# A nanobody on the helices of Avd

## The helical face

Our starting design was a nanobody modelled against a largely helical face of Avd, a bacterial diversity-generating retroelement protein. Every structure and binding outcome here was estimated by computation, and none has been measured.

The target: MAEDLKLVQKSYDLCQWMFAHTNKFPKSHRFSIAVRIEVLFLDFLEAVSLAEYRRNKLPLLQKADEQLFRLRLLVRLSHAMKFINTNSYEFAAQGLNELGRILGGLIKKQPAA

The starting nanobody: EVQVVESGGGLVQPGGSLRLSCAASGFTFSSSSAIIGWYRQAPGNQHERVAIISKEGIAFYPDSVKGRFTISRDNAKNTGYLQMNSLKSEDTAVYYCATIERDSGGGGNVYWGQGTQVTVSS

This is the structural model for those sequences.
């Protein structure tokens, strides 16, 4: 219960932070990476928010975990391509890791399918 | 063929309002899980995402337009909207709609319209 509320709130806050940064990515053909991050984060946020209201949470939580894995990869790529500086990358990575720890705990608490 | 067409741009005085529309054809918002975004480009400036809305209606705005712009969608009409209130001269730009089609694997195509000019001037 409290972890569910923390997950949704922390996800929303990190999403707002992330979207401010992706809005600064270069216009060029690399703009597509910003859109992919934004789509993945919206999908993640919807999954964790809907799970708050479902009796059978596990499919939504597992979907969220897959989106989180892809987010980590794209954030690392964005740093490697110099779209975000090292301080921003470290903040994003710590935030995503925290979401992952909370999400992992929630998944472990669910009944097996 | 997928097409995205913006409309509703024009000349408006500061403080005024405009409503932009983004009509999509060649796919269905409901079946494609489309995400809609509005972007703008002014001469000499970087382009900026001014609104994005998920399939389920979760929306985000940058601080530059928060409280003044509202994105919405009508999935039955395959149309997205951007309500722009309290317009300022710095809002002058070409506004583009993007529809982001997604497949089950999280990939998909981004479709851009041709853009619609918004000019805020006295």
């Amino acid at each position: 219960m409290a972890e569910d509320l923390k997950l949704v709130q922390k996800s929303y806050d990190l999403c707002q932070w992330m979207f401010a940064h992706t809005n600064k990515f270069p216009k060029s053909h690399r703009f597509s990476i910003a859109v992919r991050i934004e789509v993945l984060f919206l999908d993640f946020l919807e999954a964790v928010s809907l799970a708050e209201y479902r009796r059978n949470k596990l499919p939504l939580l597992q979907k969220a975990d897959e989106q989180l894995f892809r987010l980590r990869l794209l954030v690392r790529l964005s740093h490697a391509m110099k779209f975000i500086n090292t301080n921003s990358y470290e903040f994003a990575a710590q935030g995503l890791n925290e979401l992952g720890r909370i999400l992992g705990g929630l998944i472990k608490k669910q009944p097996a399918a | 063929e997928v097409q995205v067409v913006e409309s509703g741009g024009g000349l408006v005085q500061p403080g005024g309002s405009l409503r932009l529309s983004c009509a999509a054809s060649g796919f269905t918002f409901s079946s494609s899980s489309a995400i809609i975004g509005w972007y703008r480009q002014a001469p000499g400036n970087q382009h900026e995402r001014v609104a994005i809305i998920s399939k389920e209606g979760i929306a985000f705005y940058p601080d530059s337009v928060k409280g003044r712009f509202t994105i919405s969608r009508d999935n039955a009409k395959n149309t997205g909207y951007l309500q722009m209130n309290s317009l300022k001269s710095e809002d002058t730009a070409v506004y583009y709609c993007a529809t982001i089609e997604r497949d089950s694997g999280g990939g998909g195509n981004v479709y851009w319209g041709q853009g619609t000019q918004v000019t805020v001037s006295s």

Numbering ran sequentially along each chain, with no antibody scheme. From CDR2, Ile52, Ile58 and Phe60 covered a hydrophobic patch around Avd's Phe19, Leu42 and Leu45, while Ser54 hydrogen-bonded to Avd's Glu46. CDR1 and CDR3 lay over the target's Val35 and Val39. The framework joined in too: His47 and Trp112 met Avd's Phe31, and Arg49 formed a salt bridge with Avd's Glu38.

Each candidate was compared with the parent sequence, meaning the best design up to that point.

## CDR3 beside Avd's Asp43 and Arg36

We began with R102K, whose predicted effect was neutral. The CDR3 arginine had rested on the target's Val39 and formed a salt bridge with its Asp43. Lysine kept only the bridge, which suggested that the extra packing counted for little. Arg102 stayed.

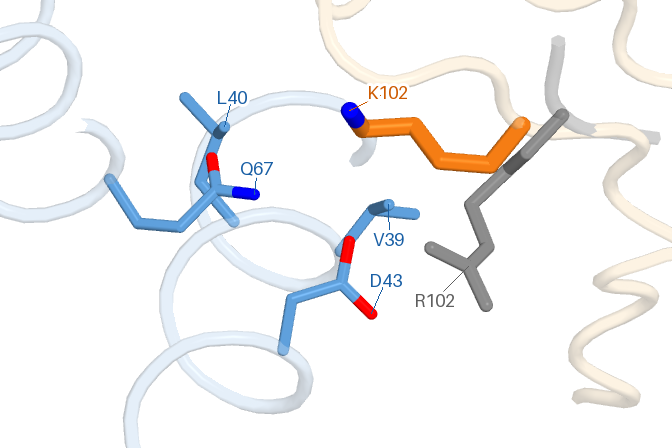
R102K, with the old side chain in gray, the new in orange, and Avd's Val39, Leu40, Asp43 and Gln67 in blue. Only one of the repeated predictions is pictured each time, with dashes for its possible hydrogen bonds; the text counts only contacts that most of the models share.

Further along the loop, G107Y left predicted binding about the same. Glycine had only grazed the target's Arg36, whereas tyrosine lay against it. The added contact brought no evident benefit, and the swap was dropped.

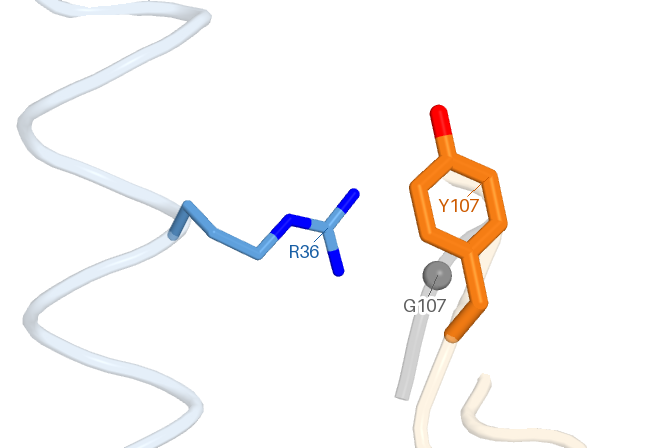
G107Y beside Avd's Arg36.

## CDR2 and CDR1 around Avd's Leu42 and Glu46

E56R, in CDR2, was computed to be favorable. Both residues touched the target's Glu46 and hydrogen-bonded to it through their backbone, but arginine also reached Avd's Leu50. Replacing a negative charge with a positive one beside Glu46 probably helped, apparently enough to outweigh the approach to Avd's own Arg54. This candidate became the parent sequence.

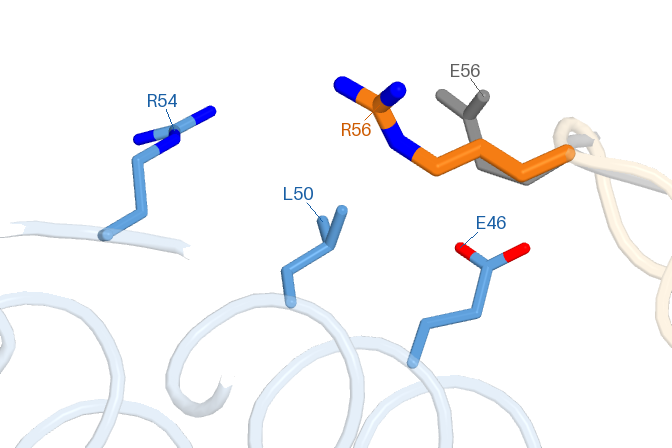
E56R with Avd's Glu46, Leu50 and Arg54.

With F60K, the nanobody was predicted to bind far more weakly. This CDR2 phenylalanine had nestled among the target's Tyr12, Cys15, Gln16, Phe19, Leu42 and Leu45. The lysine variant could not be placed reliably, so its contacts were unknown, but a charge would plausibly be costly in such a nonpolar pocket. Phe60 was retained.

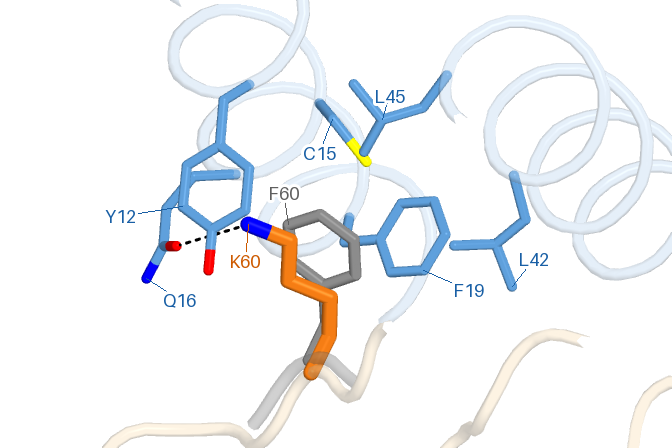
F60K amid Avd's Tyr12, Cys15, Gln16, Phe19, Leu42 and Leu45.

Back at position 56, the predicted effect of R56Q was negative. Glutamine preserved the backbone hydrogen bond and the contact with Avd's Glu46 but fell short of its Leu50, and the nanobody's Ile58 lost touch with Glu46. Arginine therefore seemed to offer more than the mere removal of an acid, perhaps through its charge or reach, and it stayed.

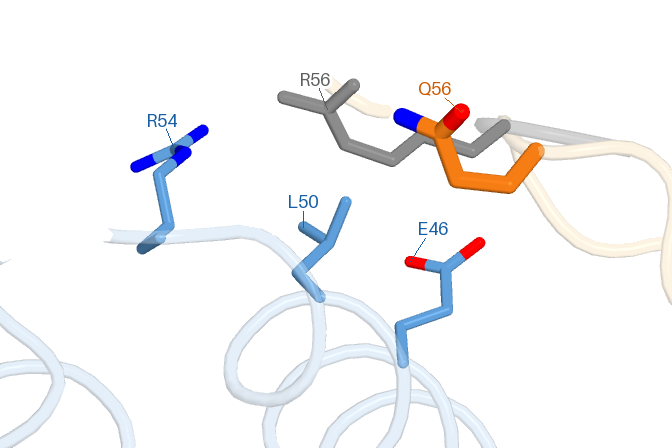
R56Q near Avd's Glu46, Leu50 and Arg54.

In CDR1, the I35V candidate was predicted to bind more tightly. Valine, a carbon smaller, touched the target's Val39 and Leu42 just as isoleucine had, while framework Arg49 stopped leaning on Avd's Phe19. These contacts did not explain the gain. Val35 joined Arg56 in the parent sequence.

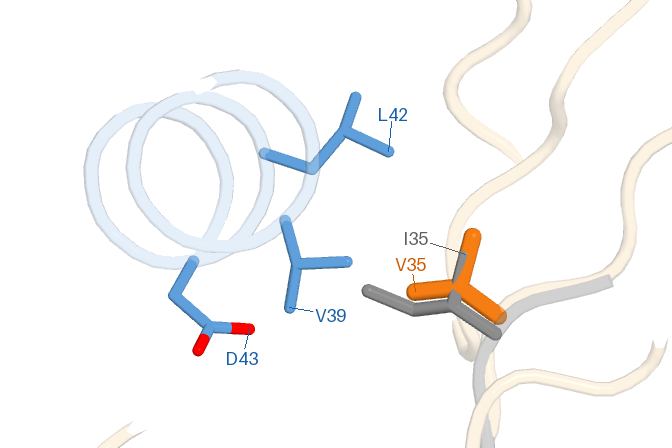
I35V facing Avd's Val39, Leu42 and Asp43.

S54T, in CDR2, was computed to be strongly unfavorable. Serine had fitted against the target's Leu42 and Glu46, hydrogen-bonding to the latter, and threonine kept only Leu42. The backbone bonds from the nanobody's Lys55 and Arg56 to Glu46 went too, as did its Val35 contact with Avd's Val39, although Arg49 regained Avd's Phe19. A single added methyl group may have pushed the whole turn out of position. The swap was discarded.

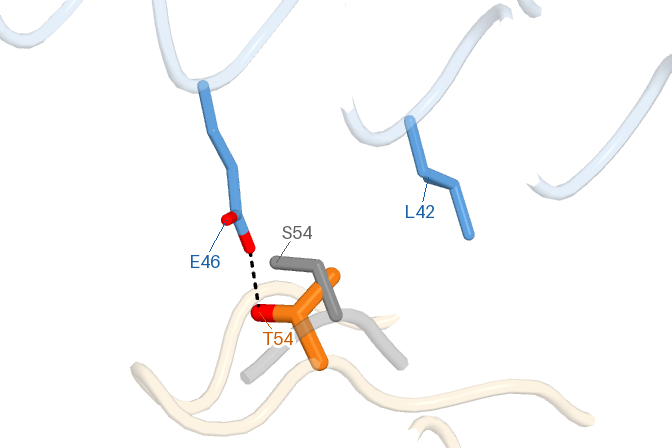
S54T next to Avd's Leu42 and Glu46.

At the same position, S54H had a large negative predicted effect. Histidine still touched Avd's Leu42 and Glu46, but hydrogen-bonded to its Asp43 instead. The nanobody's Arg56 gained a salt bridge with Glu46, yet the backbone bonds from Lys55 and Arg56 to that glutamate vanished, along with the one from Tyr61 to Avd's Gln16. Both larger residues had thus disrupted the same network, suggesting that serine's small size let the backbone come close. Ser54 remained.

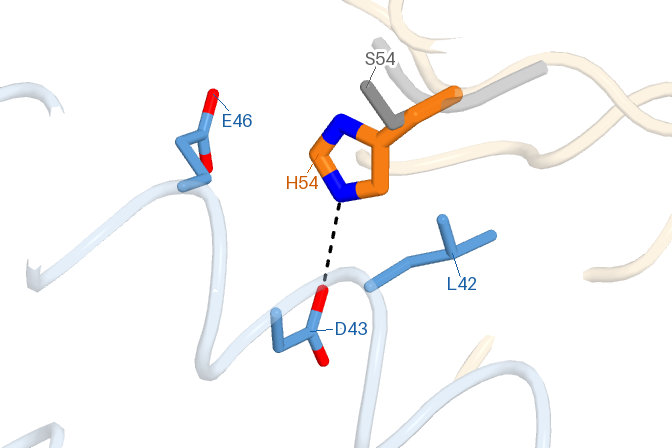
S54H with Avd's Leu42, Asp43 and Glu46.

## CDR3 over Avd's Val35 and Val39

For G108L, the predicted effect was positive. Glycine had made no lasting contact, whereas leucine lay across the target's Val35, Arg36 and Val39. Elsewhere, the nanobody's Arg56 let go of Avd's Leu50, and its Arg102 let go of Val39. Leucine may have helped by covering nonpolar surface, or by making a glycine-rich loop less floppy. It was carried forward.

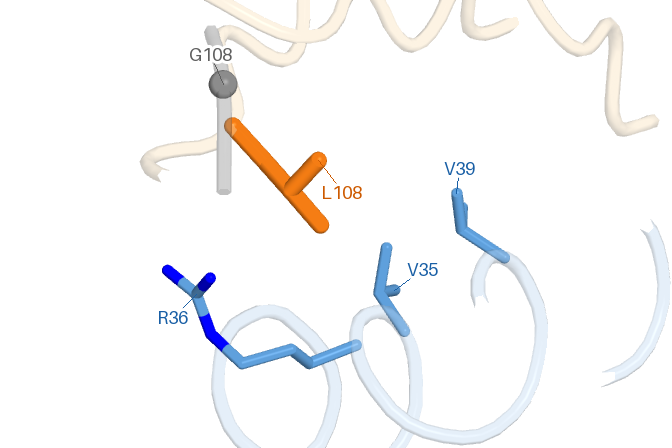
G108L opposite Avd's Val35, Arg36 and Val39.

Nearby, I100F was computed to be neutral. Isoleucine had touched the target's Val35, and phenylalanine extended to Val39 as well. With the nanobody's Leu108 already covering both, the ring perhaps had little to add. The parent sequence kept Ile100.

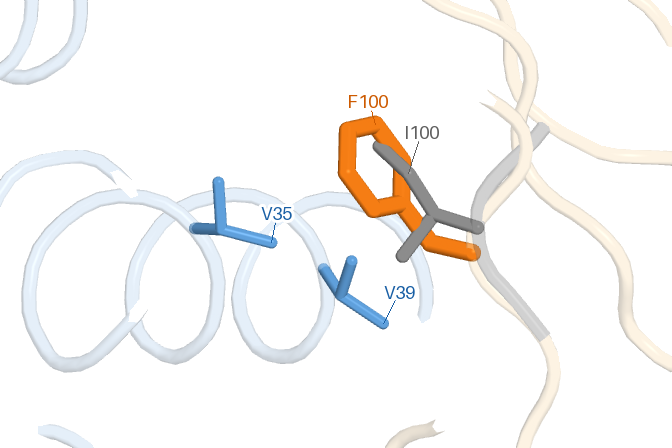
I100F beside Avd's Val35 and Val39.

Then came L108T, with little change in predicted binding. Threonine merely brushed Avd's Val35 and Arg36, while the nanobody's Ile100 and Arg102 took up contact with Avd's Val39. So leucine's own packing seemed dispensable: either the neighbors compensated, or much of the earlier gain came simply from replacing glycine. Leu108 stayed.

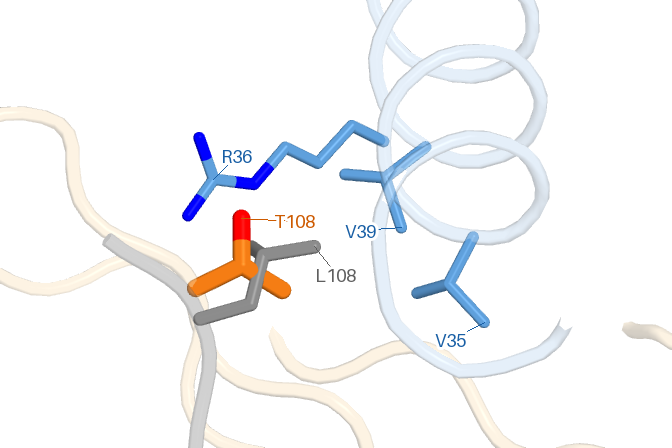
L108T with Avd's Val35, Arg36 and Val39.

## The pocket around Avd's Phe19

F60H was computed to be unfavorable. Of the pocket that had surrounded phenylalanine, histidine touched only Avd's Gln16 and Phe19, and the nanobody's Tyr61 lost its backbone bond to Gln16. Arg49 and Arg56 recovered contacts with the target's Phe19 and Leu50, respectively. The smaller, more polar ring probably filled the pocket poorly, and the swap was not kept.

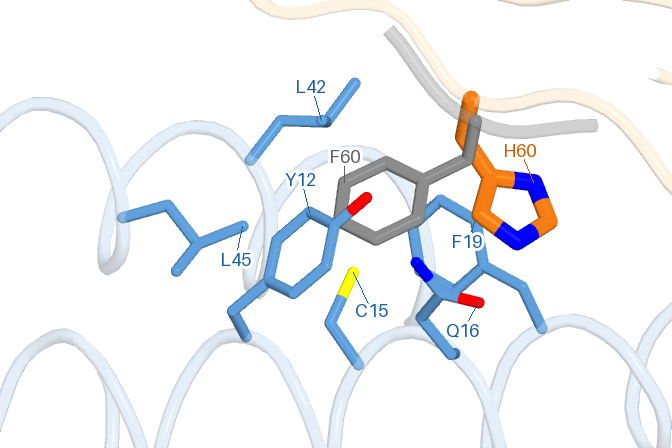
F60H among Avd's Tyr12, Cys15, Gln16, Phe19, Leu42 and Leu45.

The F60Y candidate was predicted to bind much more weakly. Tyrosine likewise held only the target's Gln16 and Phe19, and the Tyr61 backbone bond was lost again. Despite some new contacts elsewhere, the nanobody's Val35 came away from Avd's Leu42, and its Tyr39 from Avd's Phe31. The likely reading was that the pocket had neither room nor a partner for a hydroxyl, so the wider interface shifted. Phe60 stayed in place.

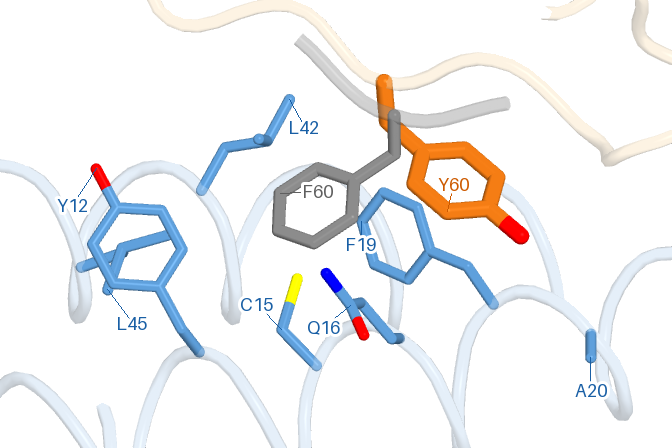
F60Y with Avd's Tyr12, Cys15, Gln16, Phe19, Ala20, Leu42 and Leu45.

## The rim near Avd's Arg36 and Gln16

In CDR3, G106Y had a neutral predicted effect. Glycine had scarcely met the target's Arg36, while tyrosine made a backbone hydrogen bond to it. The parent sequence was unchanged.

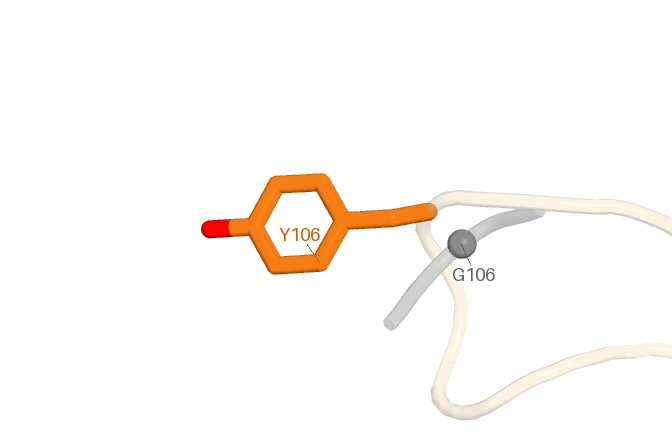
Close-up of G106Y in the nanobody.

Y61M, in CDR2, was computed to make little difference. Tyrosine's backbone bond to Avd's Gln16 gave way to a glancing contact, and the nanobody's Arg56 moved up to the target's Leu50 and Arg54. This suggested that losing that bond had not been the main cost of the swaps at positions 54 and 60. Tyr61 was kept.

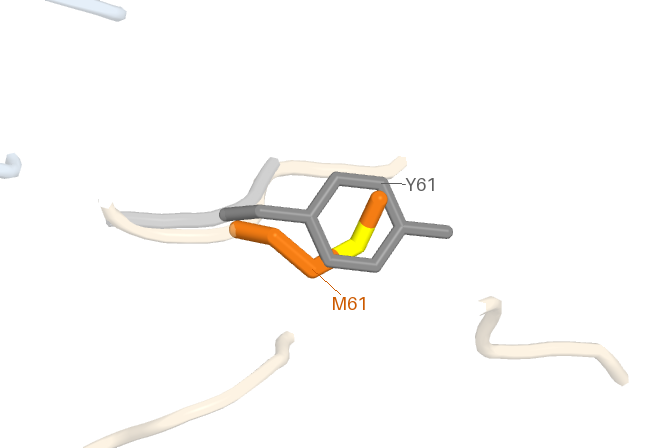
Close-up of Y61M in the nanobody.

With G106I, the nanobody was predicted to bind about as tightly as before. Isoleucine, like tyrosine, turned glycine's faint contact with Avd's Arg36 into a backbone hydrogen bond. It was not carried forward.

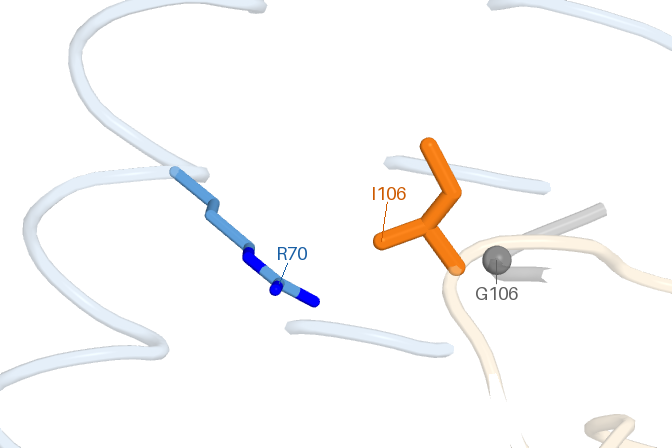
G106I near Avd's Arg70.

The predicted effect of G106N was also neutral. Asparagine made the same backbone bond, and the nanobody's Arg56 regained Avd's Leu50. Aromatic, branched and polar side chains had all behaved alike, perhaps because this position lay exposed to water, where an extra hydrogen bond earns little. Gly106 remained.

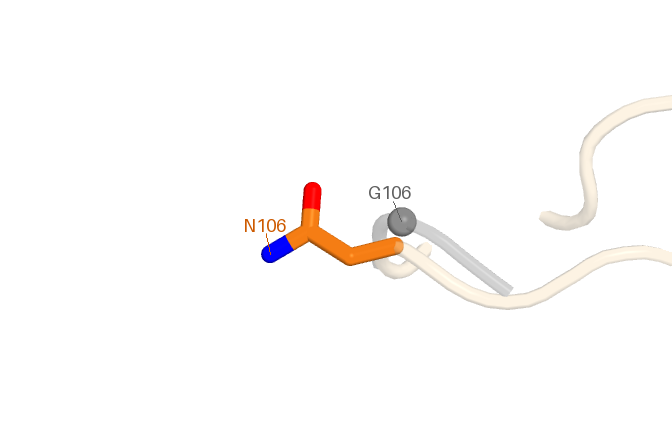
Close-up of G106N in the nanobody.

## CDR2 between Avd's Phe19 and Leu42

I52K was computed to be highly unfavorable. Lysine kept isoleucine's contacts with the target's Phe19 and Leu42 and even added a salt bridge to its Glu38, while the nanobody's Arg49 and Arg56 picked up packing. Burying a charge on this hydrophobic patch probably cost more than the bridge repaid, especially as Arg49 already paired with Glu38. Ile52 was retained.

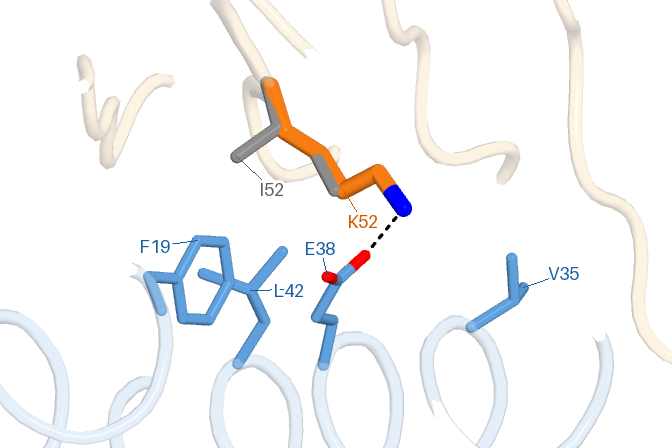
I52K with Avd's Phe19, Val35, Glu38 and Leu42.

## The whole interface

The best design overall carried I35V/E56R/G108L, and it was predicted to bind far more tightly than the starting nanobody.

Its sequence: EVQVVESGGGLVQPGGSLRLSCAASGFTFSSSSAVIGWYRQAPGNQHERVAIISKRGIAFYPDSVKGRFTISRDNAKNTGYLQMNSLKSEDTAVYYCATIERDSGGGLNVYWGQGTQVTVSS

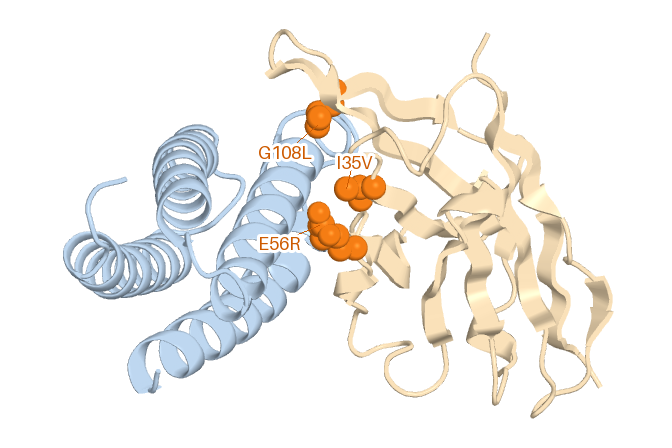
The final complex, with Avd in pale blue, the nanobody in pale orange and the I35V/E56R/G108L side chains as orange spheres.

So what did Avd want from a binder? The predictions favored a hydrophobic CDR2 core, with Phe60 and Ile52 against the target's Phe19 and Leu42. Beside it, they favored a small Ser54, which joined the backbone of Lys55 and Arg56 in hydrogen-bonding to Avd's Glu46. At position 56, arginine was preferred to glutamate or glutamine.

Around that core, the predictions favored valine over isoleucine at nanobody position 35 and leucine over glycine at 108, where threonine did about as well as leucine. Positions 61, 100, 102, 106 and 107 tolerated the swaps tried without gaining from them. The framework residues facing Avd's Phe31 and Glu38 were never varied, so their worth remained untested.

The things to avoid, by these predictions, were lysine in the hydrophobic core, a polar ring at position 60 and extra bulk at position 54, even when the swap brought a new salt bridge with it.